# A nanobody on a basic, helical face of an anti-sigma factor antagonist

Some protein surfaces offer a binder one kind of chemistry. This one offers two, closely interleaved. The helices at this site carry long, positively charged side chains, among them lysines and arginines, and between them lie small greasy patches of leucine, valine and glycine. A binder has to supply negative charge in the right places and hydrophobic surface in others, without putting either where the other belongs.

The target is an anti-sigma factor antagonist from Micrococcales, and the sequence shown may be one domain of it. Proteins of this family help control transcription by binding the anti-sigma factors that hold sigma factors in check. The binder is a nanobody, numbered sequentially along the chain shown, not by an antibody scheme. Nothing here was measured in a laboratory: the structures and the binding outcomes are all computed.

Target sequence: MNLDVSTREVGDVTVVAIAGEVDVFSAPALRDEMNRVIAEGRTRLVADLTDVPFLDSTGLGVLVGRLKAVRQQQGELRLVIASDRLLRNFSITGLDKVFRIYPTADKALADLS

Starting nanobody: QVQLVQSGGGLVQAGGSLRLSCAASVRISSLLSIGWYRQAPGKQRELVADIILGIYYNYADSGKGRFTISRDNAKNTVYLQMNRLKPEDTAVYYCHAMYYSGGWKDAWGQGTQVTVSS

Backbone model:
């Protein structure tokens, strides 16, 4: 049940690193931490899901909600996903067309140059 | 293109209730999100409540416990029930939908004034 969410700054981009399972119990913590980052004016985001072994439909809803929030402030939200299982979740829901998804944080950050 | 047509709103005394309606030109299930924003004079537009992926119901803290978003799928309509209204709820309320069609798209309703007198 433990979810670890940490942040680091790379220029004007904030990388939100997420580790652990995202489910109905932990998704509020992810939402709240991302809301805090956005409220501080940090709206160019990379959500790094490399260490997320499981992401349910509640977690998908949080990510769509955060995308919506940053778009309202002319920002962006990019995802880092290396897991074939997680990529399949996005493909099944059509969310792979909605999000910019990268295999590594380095690739997500390189598009910011 | 998705079109949103709002109804409801008006003047009400503090402590009163209003229900806003928003009819979409498409099925609610085809939208990534649909919900309500509000904008008071001199303030930024802020989220009030929305439904994401047809199943996740979210509420801003300012209205939590007083406001309820709901839907009638047969009518392609979402509602915002606002109870125990306060003067600080005075704003123009906008229905908003987000959907994907060759890119991200947004649809906005025309807006409706809600005025809460003390």
């Amino acid at each position: 049940m433990n979810l670890d969410v940490s942040t680091r700054e790379v220029g004007d981009v904030t990388v939100v690193a997420i580790a652990g399972e995202v489910d109905v119990f932990s998704a509020p913590a992810l939402r709240d931490e991302m809301n805090r980052v956005i409220a501080e004016g940090r709206t160019r985001l990379v959500a790094d899901l490399t260490d997320v072994p499981f992401l349910d439909s509640t977690g998908l809803g949080v990510l769509v909600g955060r995308l919506k929030a940053v778009r309202q402030q002319q920002g962006e939200l990019r995802l880092v996903i290396a897991s074939d299982r997680l990529l399949r979740n996005f493909s099944i829901t059509g969310l792979d067309k909605v999000f910019r998804i990268y295999p590594t944080a380095d690739k997500a950050l390189a598009d910011l140059s | 293109q998705v079109q949103l047509v709002q109804s409801g709103g008006g003047l009400v005394q503090a402590g009163g209730s209003l229900r806003l309606s928003c009819a979409a030109s498409v099925r609610i299930s085809s939208l990534l999100s649909i919900g309500w924003y509000r904008q008071a004079p001199g303030k930024q537009r802020e989220l009030v409540a929305d439904i994401i992926l047809g199943i996740y119901y979210n509420y801003a803290d300012s209205g939590k416990g007083r406001f309820t978003i709901s839907r009638d799928n047969a009518k392609n309509t979402v509602y915002l029930q606002m109870n125990r209204l306060k003067p600080e709820d005075t704003a123009v309320y906008y229905c908003h939908a987000m959907y994907y069609s060759g890119g991200w798209k947004d649809a906005w309703g025309q807006g409706t004034q809600v005025t809460v007198s003390s």

In the starting model, the binder's D50 and D106 form salt bridges with the target's K68 and R71. The binder's I52, L53 and W104 cover greasy patches around the target's L60, V64, L67 and V98. Each round below changes one or two binder residues in the current lead, the best design so far.

## Round 1: S33Y/D50N

S33, in CDR1, hydrogen-bonds to the target's K68, and D50, in CDR2, forms a salt bridge with the same lysine. One replacement installs a bulky aromatic ring; the other keeps much of the aspartate's shape but removes its charge.

The double variant is much less likely to bind, by the model, so the starting design remains the current lead. Neither new side chain is placed reliably. Loss of the negative charge facing K68 probably hurts, though the pair cannot show how much each change contributes.

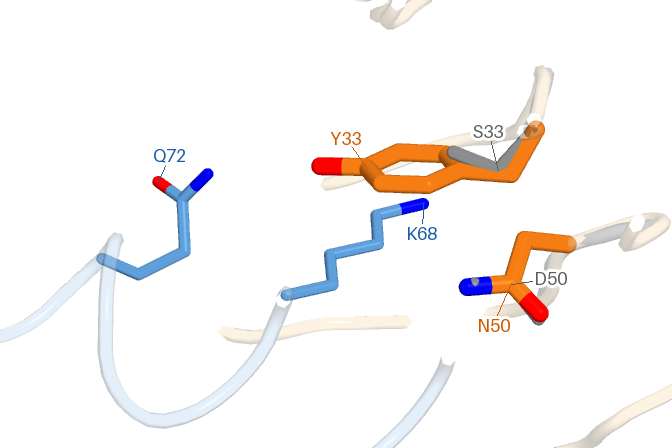
S33Y/D50N laid onto the earlier design's pose, with the old side chains in gray, the new ones in orange and the target's K68 and Q72 in blue. Each close-up shows one of several predicted models, with close polar atoms joined by dashes; only those that persist from model to model count as bonds in the text.

## Round 2: S33R/I52N

S33 is again the hydrogen-bonding partner of the target's K68. I52, in CDR2, rests against the target's G61 and V64. The replacements bring a positive charge to the first position and a polar amide to the second.

This is a far poorer predicted binder, and the lead stands. The model does not settle on a position for either residue. An arginine near a lysine invites repulsion, and that may be part of the trouble, but the two changes are not separated.

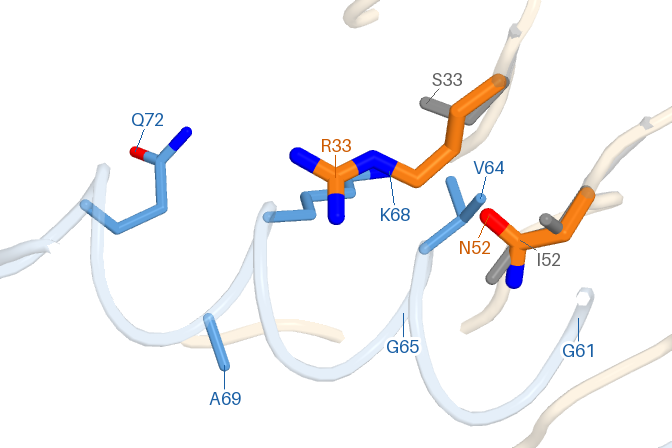
S33R/I52N laid onto the earlier design's pose, near the target's G61, V64 and K68.

## Round 3: L53A/Y56I

Both positions are in CDR2. L53 touches the target's L60, while Y56 lies over the target's T58 and G61. Alanine cuts the leucine down to a stub, and isoleucine swaps an aromatic ring for a smaller aliphatic chain.

The pair is predicted to be strongly deleterious and is not carried forward. The new contacts cannot be read with confidence. Both replacements shrink the side chain, so lost contact area is a reasonable inference, with the blame left undivided.

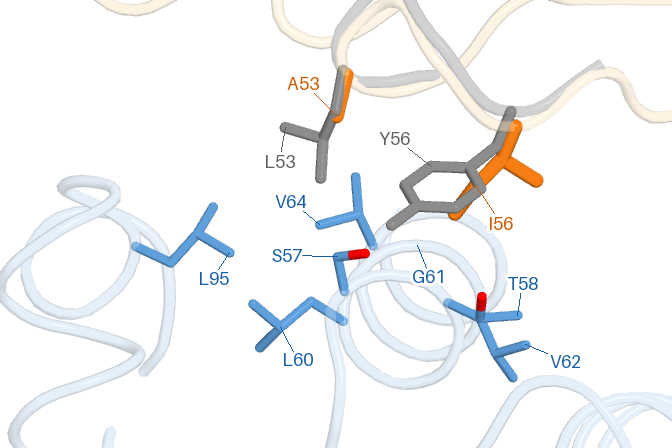
L53A/Y56I laid onto the earlier design's pose, near the target's T58, L60 and G61.

## Round 4: K105G

K105 sits in CDR3, between W104 and D106, and has no steady contact with the target. Glycine removes its whole side chain, charge included.

The change is predicted to boost binding by a large margin, and K105G becomes the current lead. The contacts do not explain why: G105 touches nothing steadily either, and the neighboring W104 even loses its hydrogen bond to the backbone of the target's V98. Having one less positive charge near a basic surface may help, but that is only a possibility.

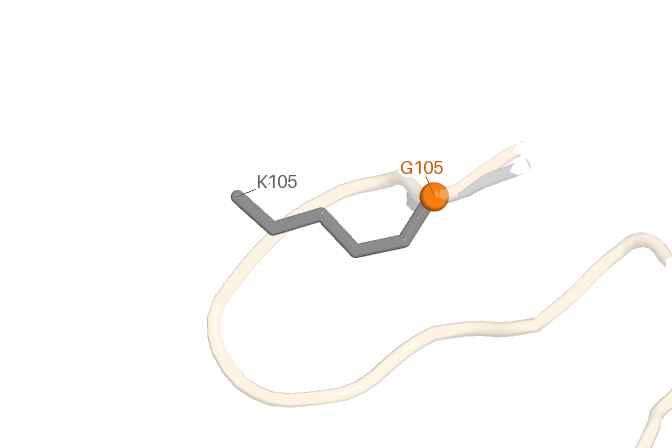
K105G in CDR3, where no target residue is close enough to be drawn.

## Round 5: L32V/L53M

L32, in CDR1, touches the target's V98. L53 now reaches both L60 and V64 on the target. Valine is slightly smaller than leucine; methionine is similar in size but more flexible. Both replacements stay hydrophobic.

Even so, the variant is far inferior by the score, and K105G stays in the lead. Neither new side chain has a dependable position. Greasy character alone is apparently not enough here, and the fit of the side chains may matter too, though this pair does not say at which position.

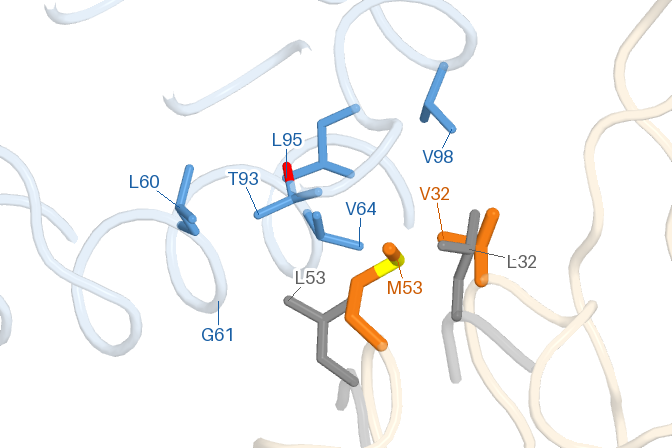
L32V/L53M near the target's L60, V64 and V98.

## Round 6: D106I

D106, in CDR3, forms a salt bridge with the target's R71. Isoleucine offers a branched, uncharged chain instead.

By the model, the variant is much less likely to bind, and it is dropped. I106 makes no steady contact with the target, and M98, also in the binder's CDR3, lets go of R71. The likely reason is simple: an aliphatic side chain cannot pair with the arginine's charge.

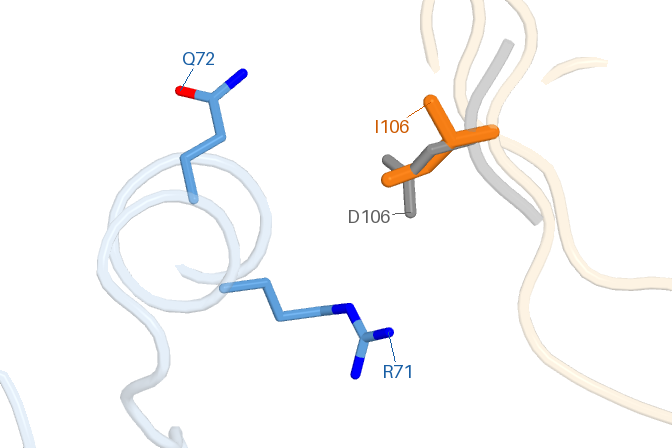
D106I near the target's R71 and Q72.

## Round 7: I52A/Y100L

I52 is still against the target's G61 and V64. Y100, in CDR3, touches the target's V98. Alanine keeps the first position nonpolar but small, and leucine removes the ring and hydroxyl from the second.

Binding is predicted to diminish sharply, and the lead does not change. Where the two new side chains settle is unclear. Both are smaller than the residues they replace, which suggests less coverage of the target, but neither can be singled out.

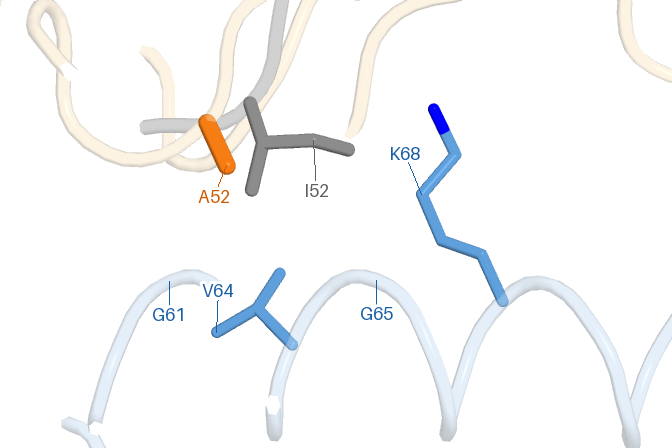
I52A, one of this round's two replacements, near the target's G61 and V64.

## Round 8: W104E

W104, in CDR3, spreads over the target's L67, R71 and V98. Glutamate is smaller and negatively charged, so it could in principle answer R71.

The replacement makes a far poorer predicted binder, and W104 is kept. E104 makes only slight contact with R71 and none of note with L67 or V98. The added charge evidently does not make up for the lost aromatic surface in this model.

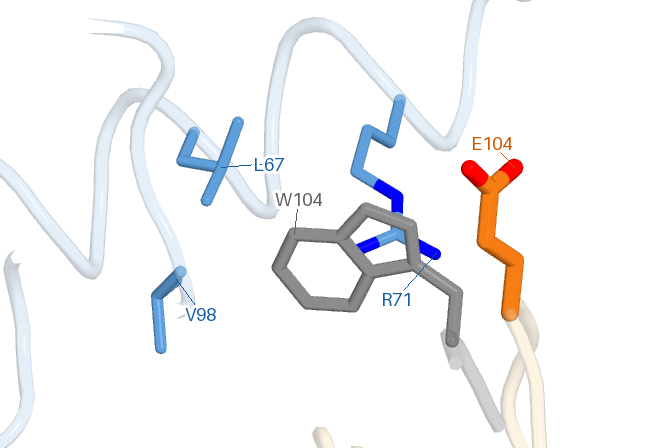
W104E near the target's L67, R71 and V98.

## Round 9: D50S

D50 holds its salt bridge with the target's K68. Serine is small and polar, able to hydrogen-bond but without a charge.

This single change is predicted to be highly deleterious, and the lead is unchanged. The model gives S50 no reliable placement. The outcome fits a need for negative charge opposite K68, and it agrees with Round 1, where D50N was one of two changes.

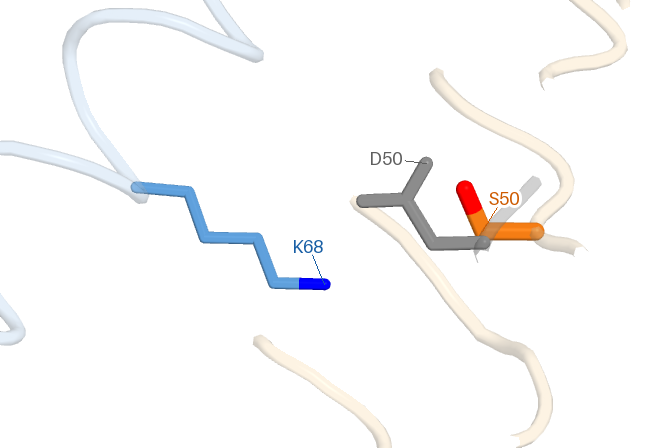
D50S near the target's K68.

## Round 10: L53V

L53 touches the target's L60 and V64. Valine is also hydrophobic, but shorter.

It is far inferior by the score, so L53 remains. V53 cannot be placed with confidence. Since this replacement stands alone, it shows that the model is sensitive to this position, perhaps because the shorter chain fills less of the space near L60.

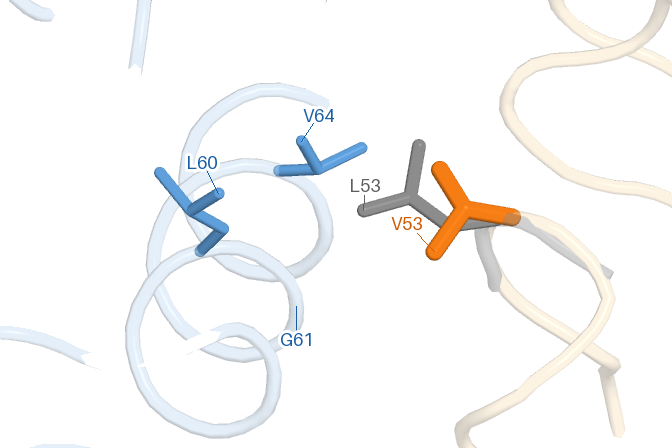
L53V laid onto the earlier design's pose, near the target's L60, G61 and V64.

## Round 11: I52T

I52 covers the target's G61 and V64. Threonine is also branched, but it carries a hydroxyl.

The variant is much less likely to bind, by the model, and is set aside. T52 still touches V64 but no longer G61. A polar group in a mostly greasy contact is a plausible cost.

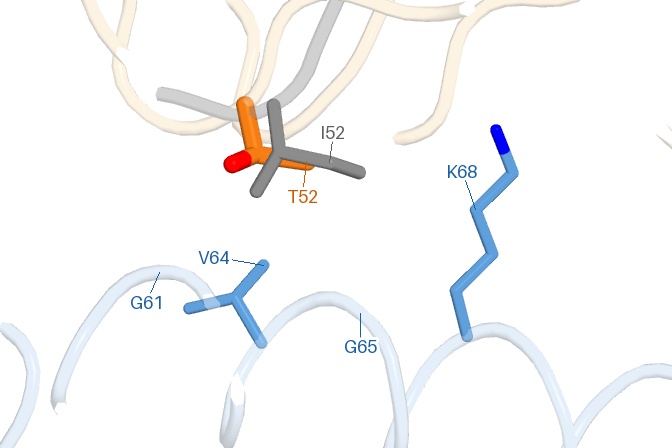
I52T near the target's G61 and V64.

## Round 12: D106L

D106 is still paired with the target's R71. Leucine, like the isoleucine of Round 6, is aliphatic and uncharged, with its branch in a different place.

Again a steep loss is predicted, and D106 stays. L106 has no trustworthy position. Changing the shape of the aliphatic chain does not rescue the design, consistent with charge being what matters.

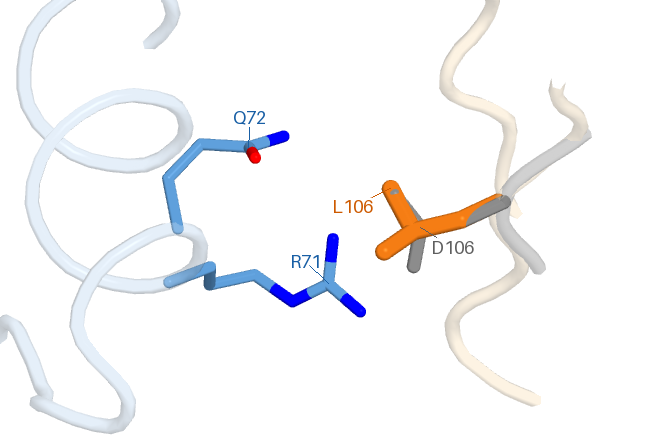
D106L laid onto the earlier design's pose, near the target's R71 and Q72.

## Round 13: W104Q

W104 covers the target's L67, R71 and V98. Glutamine is polar but neutral, with a flexible chain that can hydrogen-bond.

The result is a far poorer predicted binder, and the lead holds. Yet Q104 is well occupied: it hydrogen-bonds to R71 and to the backbone of V98, and it touches both residues. L67 is no longer covered, and the binder's M98 loses R71. New hydrogen bonds seem a poor exchange for the tryptophan's broad aromatic surface.

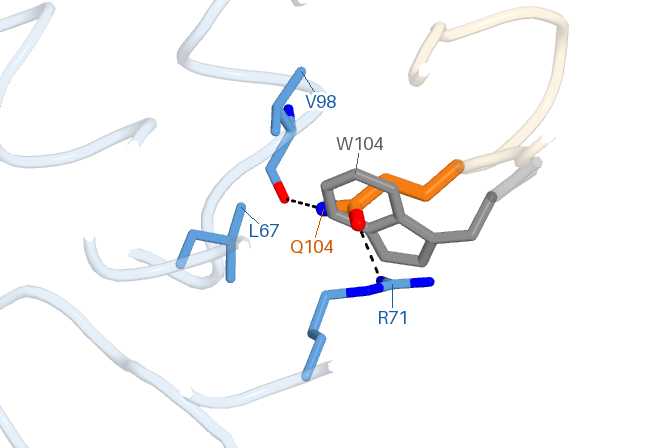
W104Q near the target's L67, R71 and V98.

## Round 14: Y100D/D106A

Y100 touches the target's V98, and D106 pairs with R71. One replacement adds a negative charge at position 100; the other removes one at position 106.

The pair is predicted to weaken binding severely, and it goes no further. Neither new residue is placed reliably. Losing the partner of R71 is a likely contributor, given Rounds 6 and 12, while the effect of Y100D stays hidden.

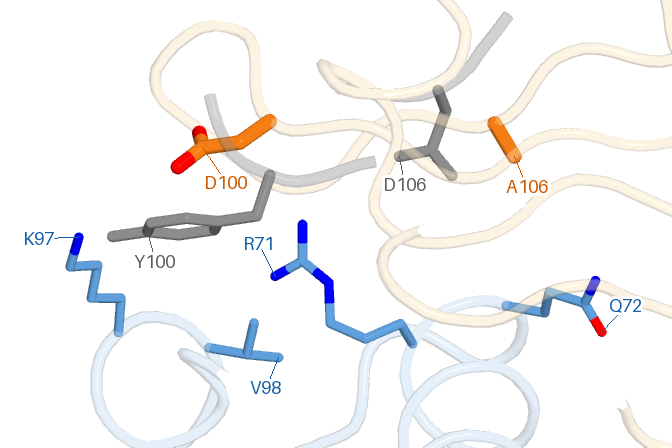
Y100D/D106A near the target's R71, K97 and V98.

## Round 15: L32I/N58D

L32 touches the target's V98. N58, in CDR2, has no steady contact. Isoleucine reshapes the first side chain at the same size, and aspartate gives the second a negative charge.

This version is a better predicted binder and becomes the current lead, now carrying K105G, L32I and N58D. D58 forms salt bridges with the target's R31 and R66, whereas I32 only grazes V64 and V98. Y56 also gains V62, while a few other contacts, including Y37 with K68, are lost. The new charge pairing is the likelier source of the gain, but the two changes were not tested apart.

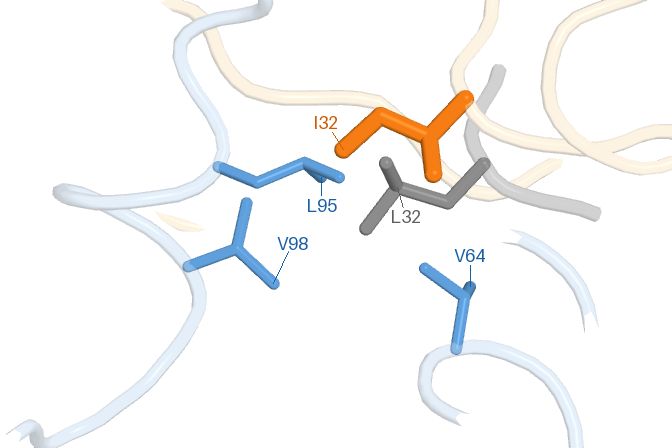
L32I, one of this round's two replacements, near the target's V64, L95 and V98.

## Round 16: Y100R

Y100 now rests against the target's K97. Arginine is long and positively charged, which looks awkward beside a lysine.

The replacement is nevertheless superior by the score, and it is carried forward. R100 hydrogen-bonds to the backbone of the target's T93, while W104 gives up its contact with L67. That new hydrogen bond may outweigh the unfavorable charge.

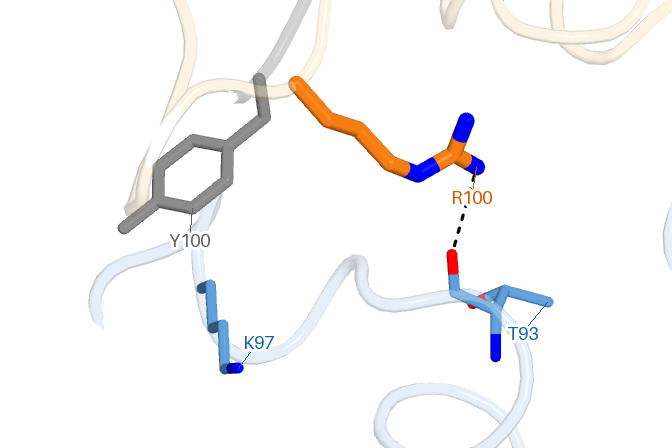
Y100R near the target's T93 and K97.

## The final design

The overall best is the Round 16 design, which combines L32I, N58D, Y100R and K105G. It is predicted to be a far better binder than the starting nanobody, and its modelled interface is confident.

Final nanobody: QVQLVQSGGGLVQAGGSLRLSCAASVRISSLISIGWYRQAPGKQRELVADIILGIYYDYADSGKGRFTISRDNAKNTVYLQMNRLKPEDTAVYYCHAMYRSGGWGDAWGQGTQVTVSS

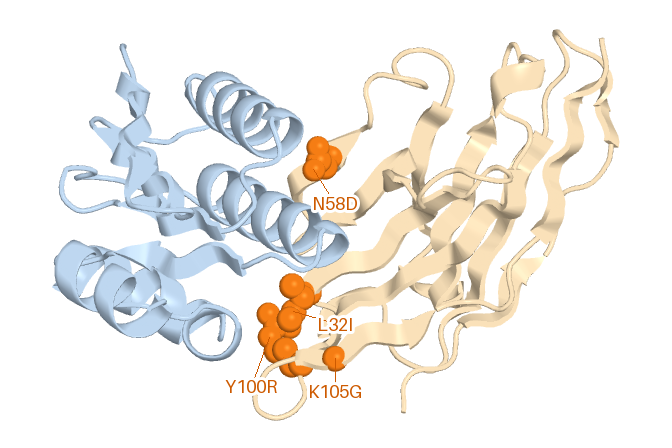
The whole final complex, with the target in pale blue, the binder in pale orange and the side chains that differ from the start as orange spheres.

## What this target wants from a binder

The predictions favor negative charge placed opposite the target's basic residues. Position 50 needs an aspartate facing K68: serine alone fails there, and asparagine fails in a pair. Position 106 also favors aspartate over aliphatic residues, although its salt bridge with R71 is not among the final model's confident contacts. Aspartate at 58, facing R31 and R66, looks useful, with the caveat that it arrived together with L32I.

Between the charges, the binder needs well-fitted hydrophobic side chains. Position 52 favors isoleucine against G61 and V64, and position 53 favors leucine near L60. Threonine at 52 and valine at 53 each fail alone, so small losses of fit or greasiness appear costly. Position 104 wants tryptophan's wide aromatic surface over R71 and V98; neither a charge nor hydrogen bonds replace it.

Elsewhere the lessons are softer. Position 100 accepts arginine, which reaches the backbone of T93, while leucine and aspartate were tried there only alongside other changes. Serine at 33 and tyrosine at 56 are best kept, but their replacements were never tested alone. Glycine at 105 is strongly favored for reasons the contacts do not reveal.

The things to avoid, then, are neutralizing the aspartates that face the basic residues, trimming or polarizing the greasy CDR2 contacts, and giving up the tryptophan for a smaller polar group.